# Mutating a Nanobody Against Ribose-5-Phosphate Isomerase

The target is ribose-5-phosphate isomerase from a Planctomycetota bacterium.

Target sequence: MEPGAIATPLAREEARRRGIHLDEGGGGSAGRRLTIAVASDHGGFTLKGQLLARLAESGHAAIDLGPRDANPVDYPDYAIAVAEAVAGGRVDLGVCIDGAGIGSTIAANKVPGVRAAMCHTTQLAANAREHNFANVLTLGGGLDENEAAEVLRVFLAPPEGACRHERRVAKIADAERRYTSQGRPVQRVLPRKEP

Starting nanobody, numbered sequentially along the chain: QVQLVESGGGVVQAGGSLRLSCAASGSFFWIYDMAWYRQAPGNVRRLVAAIHLFADITNYEDSVRGRFTISRDNAENTVSLQMNSLKPEDTAIYYCNVRYVSTEVVRFQESWGQGTQVTVSS

Predicted starting complex, target first:
Amino acid sequence: MEPGAIATPLAREEARRRGIHLDEGGGGSAGRRLTIAVASDHGGFTLKGQLLARLAESGHAAIDLGPRDANPVDYPDYAIAVAEAVAGGRVDLGVCIDGAGIGSTIAANKVPGVRAAMCHTTQLAANAREHNFANVLTLGGGLDENEAAEVLRVFLAPPEGACRHERRVAKIADAERRYTSQGRPVQRVLPRKEP
Amino acid sequence: QVQLVESGGGVVQAGGSLRLSCAASGSFFWIYDMAWYRQAPGNVRRLVAAIHLFADITNYEDSVRGRFTISRDNAENTVSLQMNSLKPEDTAIYYCNVRYVSTEVVRFQESWGQGTQVTVSS
């Protein structure tokens, strides 16, 4: 791995499995540089571009999952793409931007292992990380760039005191496992009036 | 590094069809976005169609919607563009583009193909 590179969660996991030490730089008291998947719908396209630039300036690796232009798209597609990148260990955290952030939160939370939170204030972003171990931030595309950047900065910061919340968050994971392992809605129920 | 090999270009009459193909090879964690661009003489290169890692997520330029279909084969890291009902205005050099995460650096990286000519005669 080249000096100064930012390892993905999958790369770190493989190195740990092999007993290989990774030198990622910036790992001292300044905190670790992160890999972040970012996507939007058309309503979030401009803000997505602005936040990608801010992330690049901060030394984090931001991966733009699309769309590539501002033509209309369906927000769940992009929210799910970010969620899958996070759940699969391809990035550390995700960011989704749509009109209000609500739909993307709903869609992302359908992906097992994802805890998406809509955070329009730094207080909400801190809570999402510290109390809930959120791993996907969602935003509305109309949020001011400076406000969104500050929310993002707080969301990316290492959570403080997170250990005391592990028990409660584990209940969310338990529920997820219970309902995911029960299968899918693939079987249609026959009409009751059928012979 | 990711290398791209494009194929399928050529000359066709208006109303005809062509299928472009682009195979990606090399060193990467994953390719998360594959696209076709085109450049007509004297114009800038413009997006034609894009397909995300999850095969059902696609974008199309308005002028090709309903006529062109982008698809990908993740096992072979290949993207294809089926072009139907071709018009002379579709004449351009078509370029394959991939966005990927390298094994050395986790950041936005792109590779471009060399381009393949598509010529639609009336």

Every structure and binding effect described here was inferred by computation; none was observed in an experiment.

## 1. F54L/I57S/V106R

The first mutant changed two CDR2 residues and one in CDR3. In the starting nanobody, the working design at this point, F54 packed against the target's A81 and E84, and I57 lay against its D77 and Y78. V106 filled a largely nonpolar spot formed by the target's T8, T35, A61 and I63.

The likely effect of F54L/I57S/V106R was that binding got weaker. The model found no dependable placement for the mutant, so its new contacts cannot be read. The loss of nonpolar surface, together with a charge at position 106, may have contributed, but the three mutations cannot be separated. The working design stayed as it was.

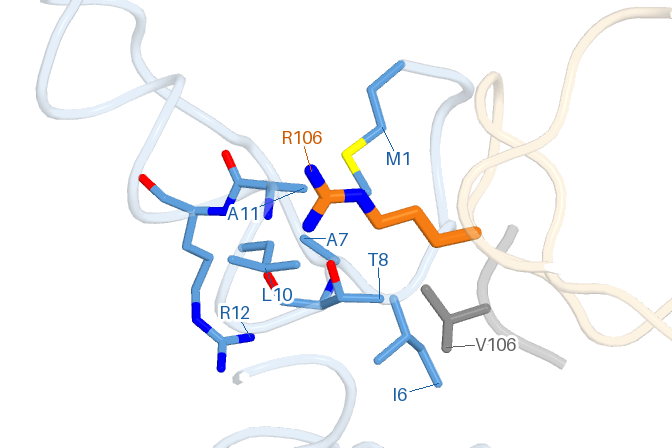
V106R, with the mutant laid onto the earlier design's pose, near the target's T8, L10 and A11; the old side chain is gray, the new one orange and the target's residues blue. Dashes in these pictures mark polar contacts in a single prediction; the text goes by what most predictions agree on, which may be fewer bonds.

## 2. D33F/F54Y/R99P

This mutant touched all three CDR loops. D33 in CDR1 formed a salt bridge with the target's R68. F54 in CDR2 packed on the target's A81 and E84. R99 in CDR3 lay along R68 despite carrying the same positive charge.

Predicted target affinity, set against the working design, was lower. Again the computed complex was too uncertain to show what replaced the old contacts. D33F removed the negative charge that had paired with R68, a plausible cost, though the other two mutations may share the blame. None of the three was carried forward.

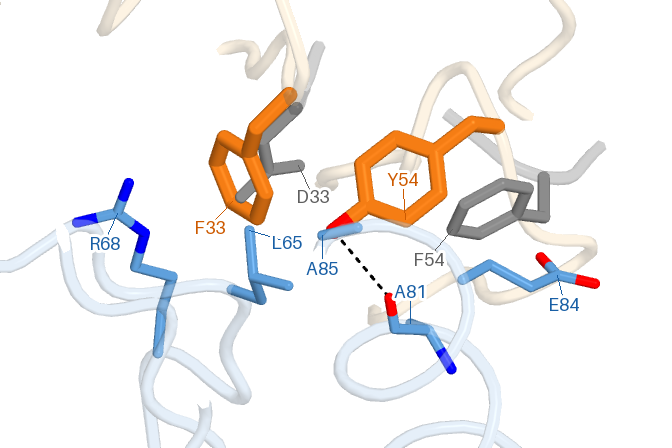
D33F and F54Y beside the target's L65, R68, A81, E84 and A85.

## 3. R99K

Here position 99 in CDR3 changed alone, from one positively charged residue to another. The original R99 packed against the target's R68, with the two like charges close together.

R99K was tried, and binding dropped, per the model. No trustworthy arrangement emerged for K99. Since the charge was conserved, charge alone does not explain the result; the difference probably lies in the shape of the side chain or in how it bonds. R99 remained in the working design.

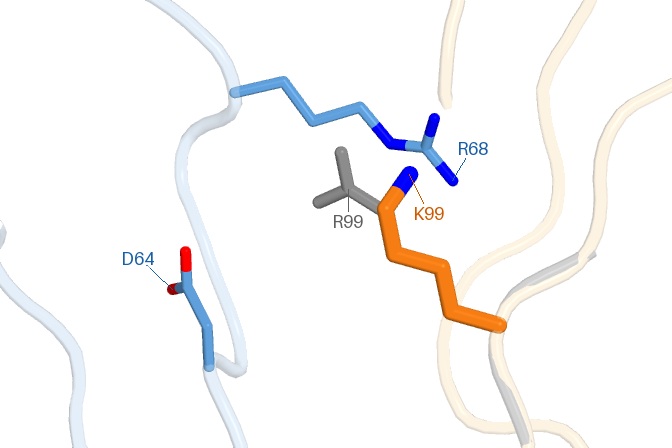
R99K, with the mutant laid onto the earlier design's pose, near the target's D64 and R68.

## 4. M34L/H52N/V106G

M34, in CDR1, came only marginally near the target's R68. H52, in CDR2, used its side chain to hydrogen-bond to the backbone of the target's L65. V106, in CDR3, packed against the target's T8, T35, A61 and I63.

For the M34L/H52N/V106G mutant, binding was expected to be stronger than the working design's. N52 kept the hydrogen bond to the backbone of L65, while G106 only grazed the target's I6, A7 and T8. The whole nanobody shifted: F54 now reached the target's L65 and A85, A55 met A81, and W30 let go of L65. The smaller residue at 106 may have allowed that shift, but no single mutation can be credited. All three were carried forward.

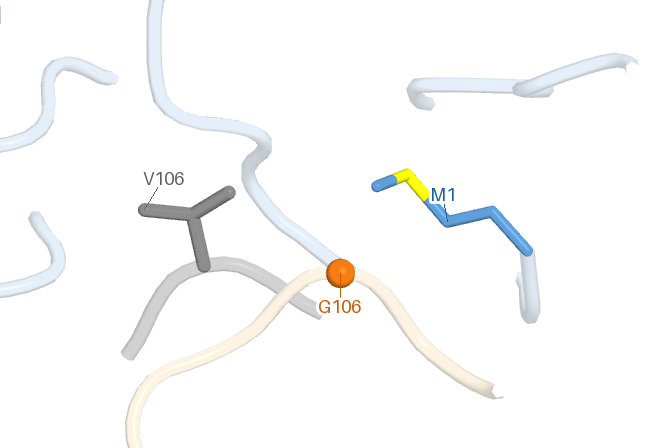
V106G near the target's M1, with the old binder laid onto the new pose.

## 5. F54W

This mutation exchanged one aromatic residue for a larger one in CDR2. In the shifted pose, F54 packed on the target's L65, A81, A85 and R90.

With F54W introduced, the predicted verdict for binding was improvement. W54 packed on the target's I63, L65 and R90. Elsewhere, the binder's F108 gained contact with the target's A62, while W30 lost R90 and A55 lost A81. Because the mutation was made alone, the predicted gain belongs to it. A likely reason is that tryptophan's broader aromatic surface suits this mixed patch of nonpolar side chains and an arginine. F54W joined the working design.

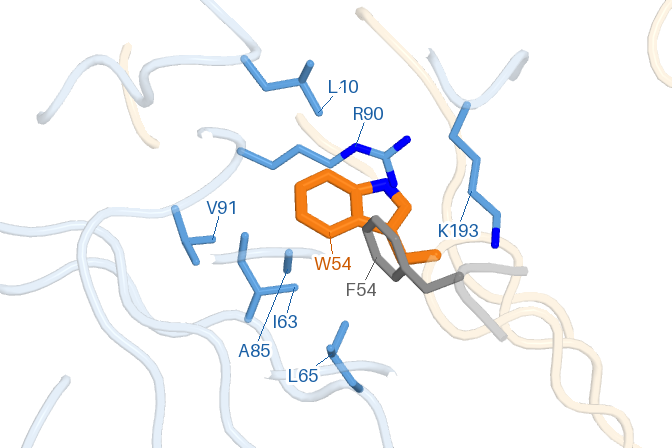
F54W among the target's I63, L65, A85, R90 and V91.

## 6. W30E/E104R/E110D

W30, in CDR1, packed on the target's L10, A11 and E14. The two CDR3 residues did much less: E104 had no lasting contact with the target, and E110 came only slightly within reach of R68.

With W30E/E104R/E110D in place, predicted binding stayed about level. E30 formed a salt bridge with the target's R90, a natural pairing of opposite charges. R104 and D110 made no steady contact, and the neighboring F29 gave up its packing on the target's A11, E14 and A15. The new ion pair may have been offset by those losses, but the combination does not show what each mutation contributed. The working design kept W30, E104 and E110.

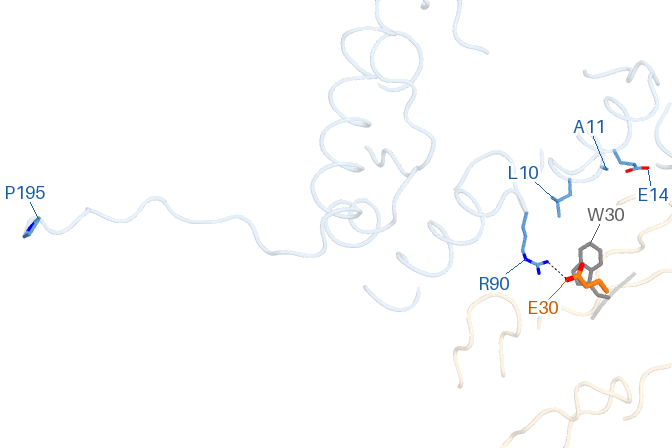
W30E near the target's L10, A11, E14 and R90.

## 7. N97Y

N97 sits in CDR3, where it hydrogen-bonded to the target's R68. The mutation put a much larger, aromatic side chain in its place.

The likely effect of N97Y was that binding got much weaker. The model could not settle on a believable complex, so the fate of the hydrogen bond is unknown. A reasonable inference is that tyrosine was too bulky for the space asparagine had occupied. N97 was kept.

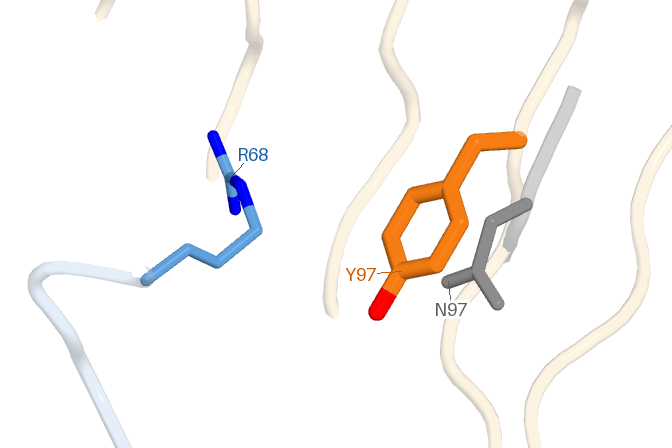
N97Y beside the target's R68.

## 8. L53Y

L53 lies in CDR2, next to W54, yet it had no stable contact with the target. L53Y replaced this aliphatic side chain with an aromatic one carrying a hydroxyl group.

Predicted affinity for the target was far lower than the working design's. The modelled complex was unreliable, and the earlier contacts do not explain so large a drop. The residue may matter indirectly, through the loop around it, but that is only a possibility. L53 stayed.

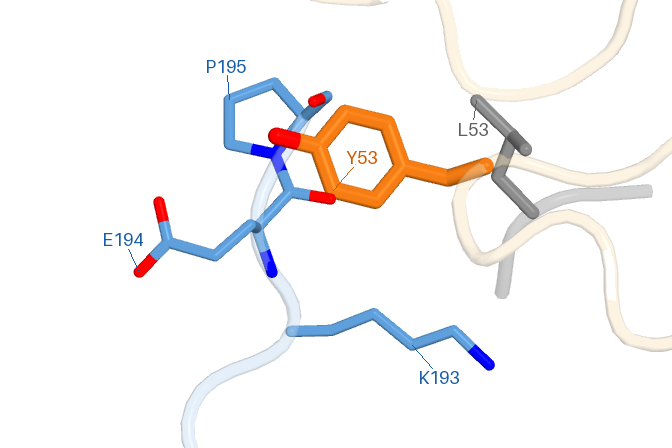
L53Y, with the mutant laid onto the earlier design's pose, near the target's K193, E194 and P195.

## 9. W30E

This mutant took the CDR1 mutation from trial 6 and made it alone. W30 still packed on the target's L10, A11 and E14 in the working design.

W30E was tried, and binding rose, per the model. E30 again formed a salt bridge with the target's R90. Nearby, Y32 gained a side-chain hydrogen bond to the backbone of the target's D64, and the backbone of D33 gained one to R68. F29 lost A15, and F108 lost A62. The pairing of opposite charges probably helped. Comparison with trial 6 suggests that E104R and E110D, taken together, had cancelled the benefit. W30E was carried forward.

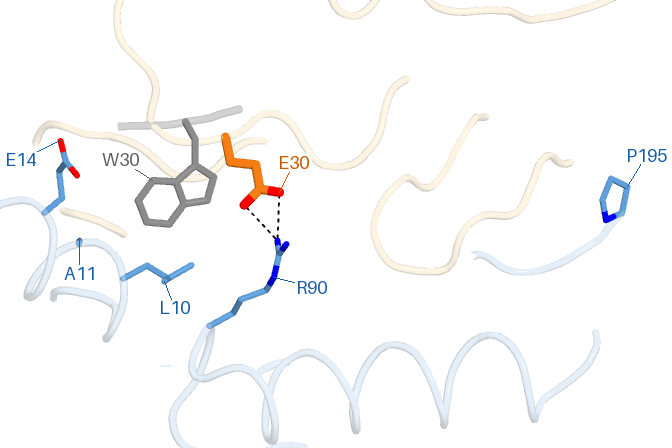
W30E, made alone, near the target's L10, A11, E14 and R90.

## 10. Y32E

Y32, in CDR1, packed on the target's I63 and L65, and its side chain hydrogen-bonded to the backbone of D64. Y32E exchanged this aromatic residue for a negatively charged one.

For the Y32E mutant, binding was expected to be much weaker than the working design's. E32 merely brushed the target's I63. The binder's N52 picked up L65 and the backbone of D64, and W54 reached V91, but these gains evidently did not compensate in the model. A charged side chain is probably a poor substitute for an aromatic one against nonpolar I63 and L65. Y32 was retained.

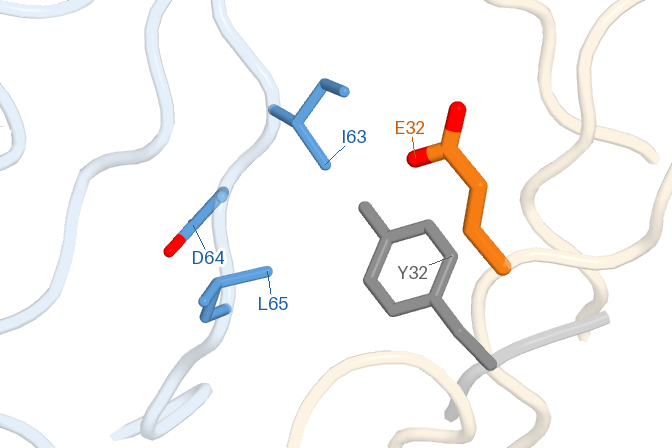
Y32E beside the target's I63, D64 and L65.

## 11. L53F

Position 53 in CDR2 changed again, this time to phenylalanine, which lacks tyrosine's hydroxyl. L53 still had no lasting contact with the target.

With L53F introduced, the predicted verdict for binding was impairment. F53 made no steady contact either. Elsewhere, Y32 lost its hydrogen bond to the backbone of D64, and the backbone of D33 lost its bond to R68. Those losses may be part of the answer, but the contacts do not show how position 53 caused them. The working design kept its leucine.

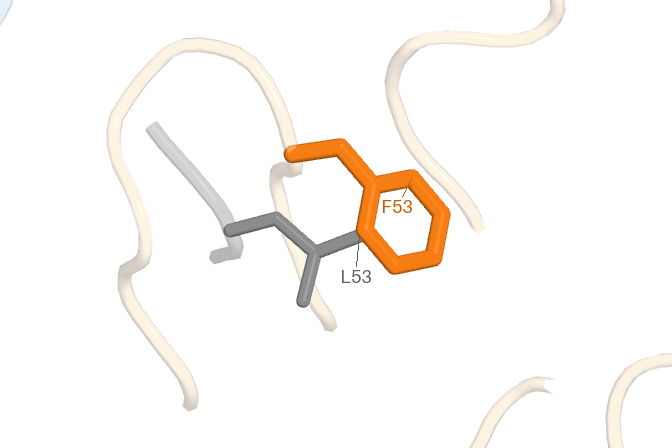
L53F, with no target residue close enough to be drawn.

## 12. L34M/V105T/R107L

This mutant returned position 34 in CDR1 to its starting residue and changed two positions in CDR3. L34 scarcely met the target's R68, V105 packed on M1 and A5, and R107 came only to the edge of I6 and A61.

With L34M/V105T/R107L in place, predicted binding fell. M34 was as marginal as L34 had been. T105 made only light contact with the target's M1, A5 and I6, whereas L107 packed on I6. The hydrogen bonds from Y32 and from the backbone of D33 disappeared, although L47, A55 and F108 each gained a contact. Swapping valine for the more polar threonine may have weakened the packing at 105, but the mutations were not tested separately. None was adopted.

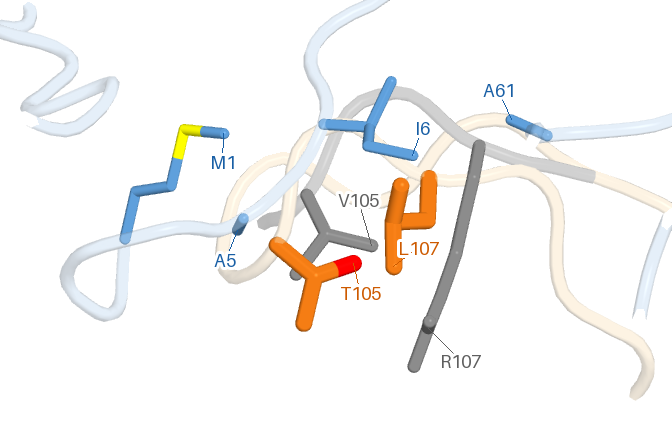
V105T and R107L near the target's M1, A5, I6 and A61.

## 13. I57T

I57, in CDR2, packed on the target's D77 and Y78. I57T kept a branched side chain of similar size but added a hydroxyl group.

The likely effect of I57T was that binding got neither stronger nor weaker. T57 still packed on both target residues and added a hydrogen bond to Y78. The pose shifted, however: Y32 lost its bond to the backbone of D64, W54 lost I63, and F29 lost E14, while L47, A55 and F108 found new neighbors. The gains and losses may roughly balance. I57 remained.

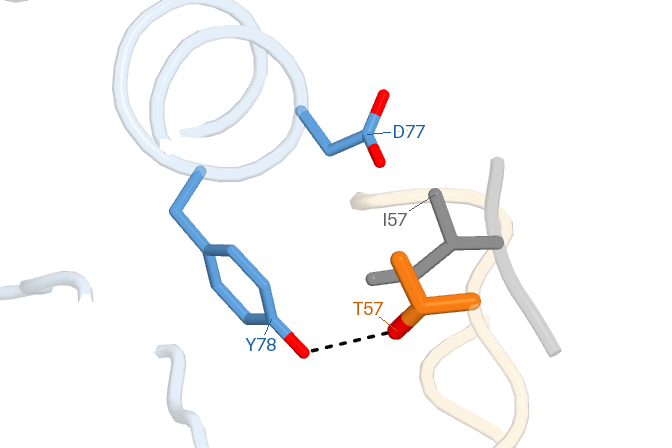
I57T beside the target's D77 and Y78.

## 14. N52E/R99G/G106R

N52, in CDR2, hydrogen-bonded through its side chain to the backbone of the target's L65. In CDR3, R99 now formed a salt bridge with D64 while lying against R68, and G106 shared a backbone-to-backbone hydrogen bond with T8.

Predicted target affinity was much lower than the working design's. No reliable pose was available to show the replacements. R99G removed the positive charge paired with D64, which probably hurt, but the size of the drop cannot be divided among the three mutations. All were left out.

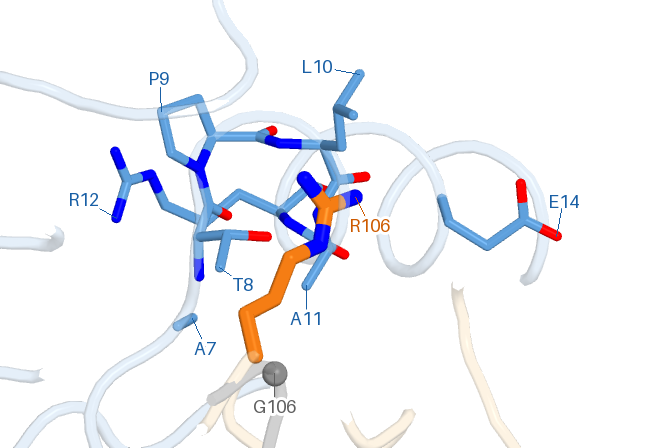
G106R, with the mutant laid onto the earlier design's pose, near the target's T8, L10, R12 and E14.

## 15. R99K

The mutation from trial 3 was repeated in the improved working design. R99 now had a salt bridge with the target's D64 as well as its packing on R68.

R99K was tried, and binding dropped, per the model. K99 still lay against R68, like charge beside like charge, but no longer formed the salt bridge with D64. F108 gained T8, T35 and A61, while the hydrogen bonds from Y32 and the backbone of D33 were lost. The missing salt bridge is a likely reason for the decline. R99 stayed.

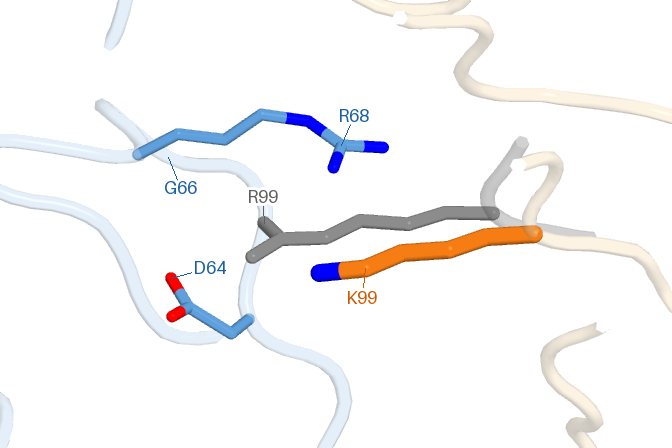
R99K near the target's D64, G66 and R68.

## The final design

The best design overall was the one reached in trial 9, carrying W30E, M34L, H52N, F54W and V106G. It was predicted to bind far more strongly than the starting nanobody.

Final nanobody sequence: QVQLVESGGGVVQAGGSLRLSCAASGSFFEIYDLAWYRQAPGNVRRLVAAINLWADITNYEDSVRGRFTISRDNAENTVSLQMNSLKPEDTAIYYCNVRYVSTEVGRFQESWGQGTQVTVSS

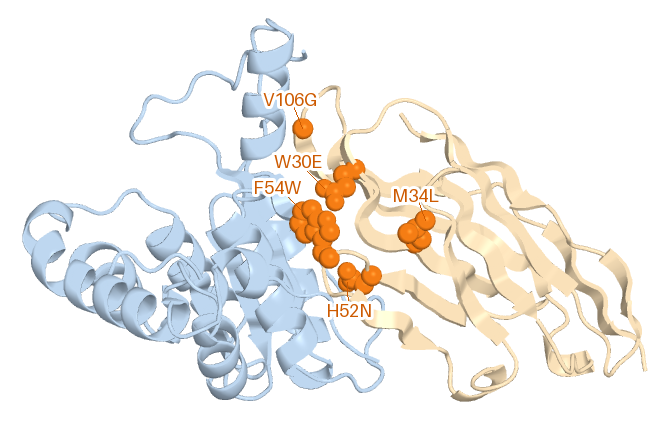
The whole final complex, with the target pale blue, the binder pale orange, and the side chains that differ from the start shown as orange spheres.

## What this target wants from a binder

The predictions favor aromatic side chains against the target's I63 and L65. Y32 fills that role in CDR1, and its replacement by glutamate was costly. At position 54, tryptophan was favored over phenylalanine; leucine and tyrosine appeared only in weaker combinations.

Charge should match the target's local partner. An acid at position 30 suits R90, and D33 pairs with R68. Arginine is favored at 99, where it can reach D64 while lying along R68; lysine was predicted to be worse in both backgrounds, so positive charge alone is not enough.

Compact polar residues suit two other positions: N97, which bonds to R68, and N52, which bonds to the backbone of L65. Tyrosine at 97 is best avoided, and glutamate at 52 is doubtful, having been tried only in a group. At 57, isoleucine and threonine look interchangeable.

Glycine at 106 accompanied a gain and arginine two losses, always alongside other mutations, so a small residue there is a cautious preference. Leucine at 53 is worth keeping even though it lacks steady contact: both aromatic replacements were predicted to weaken binding, for reasons the contacts leave open.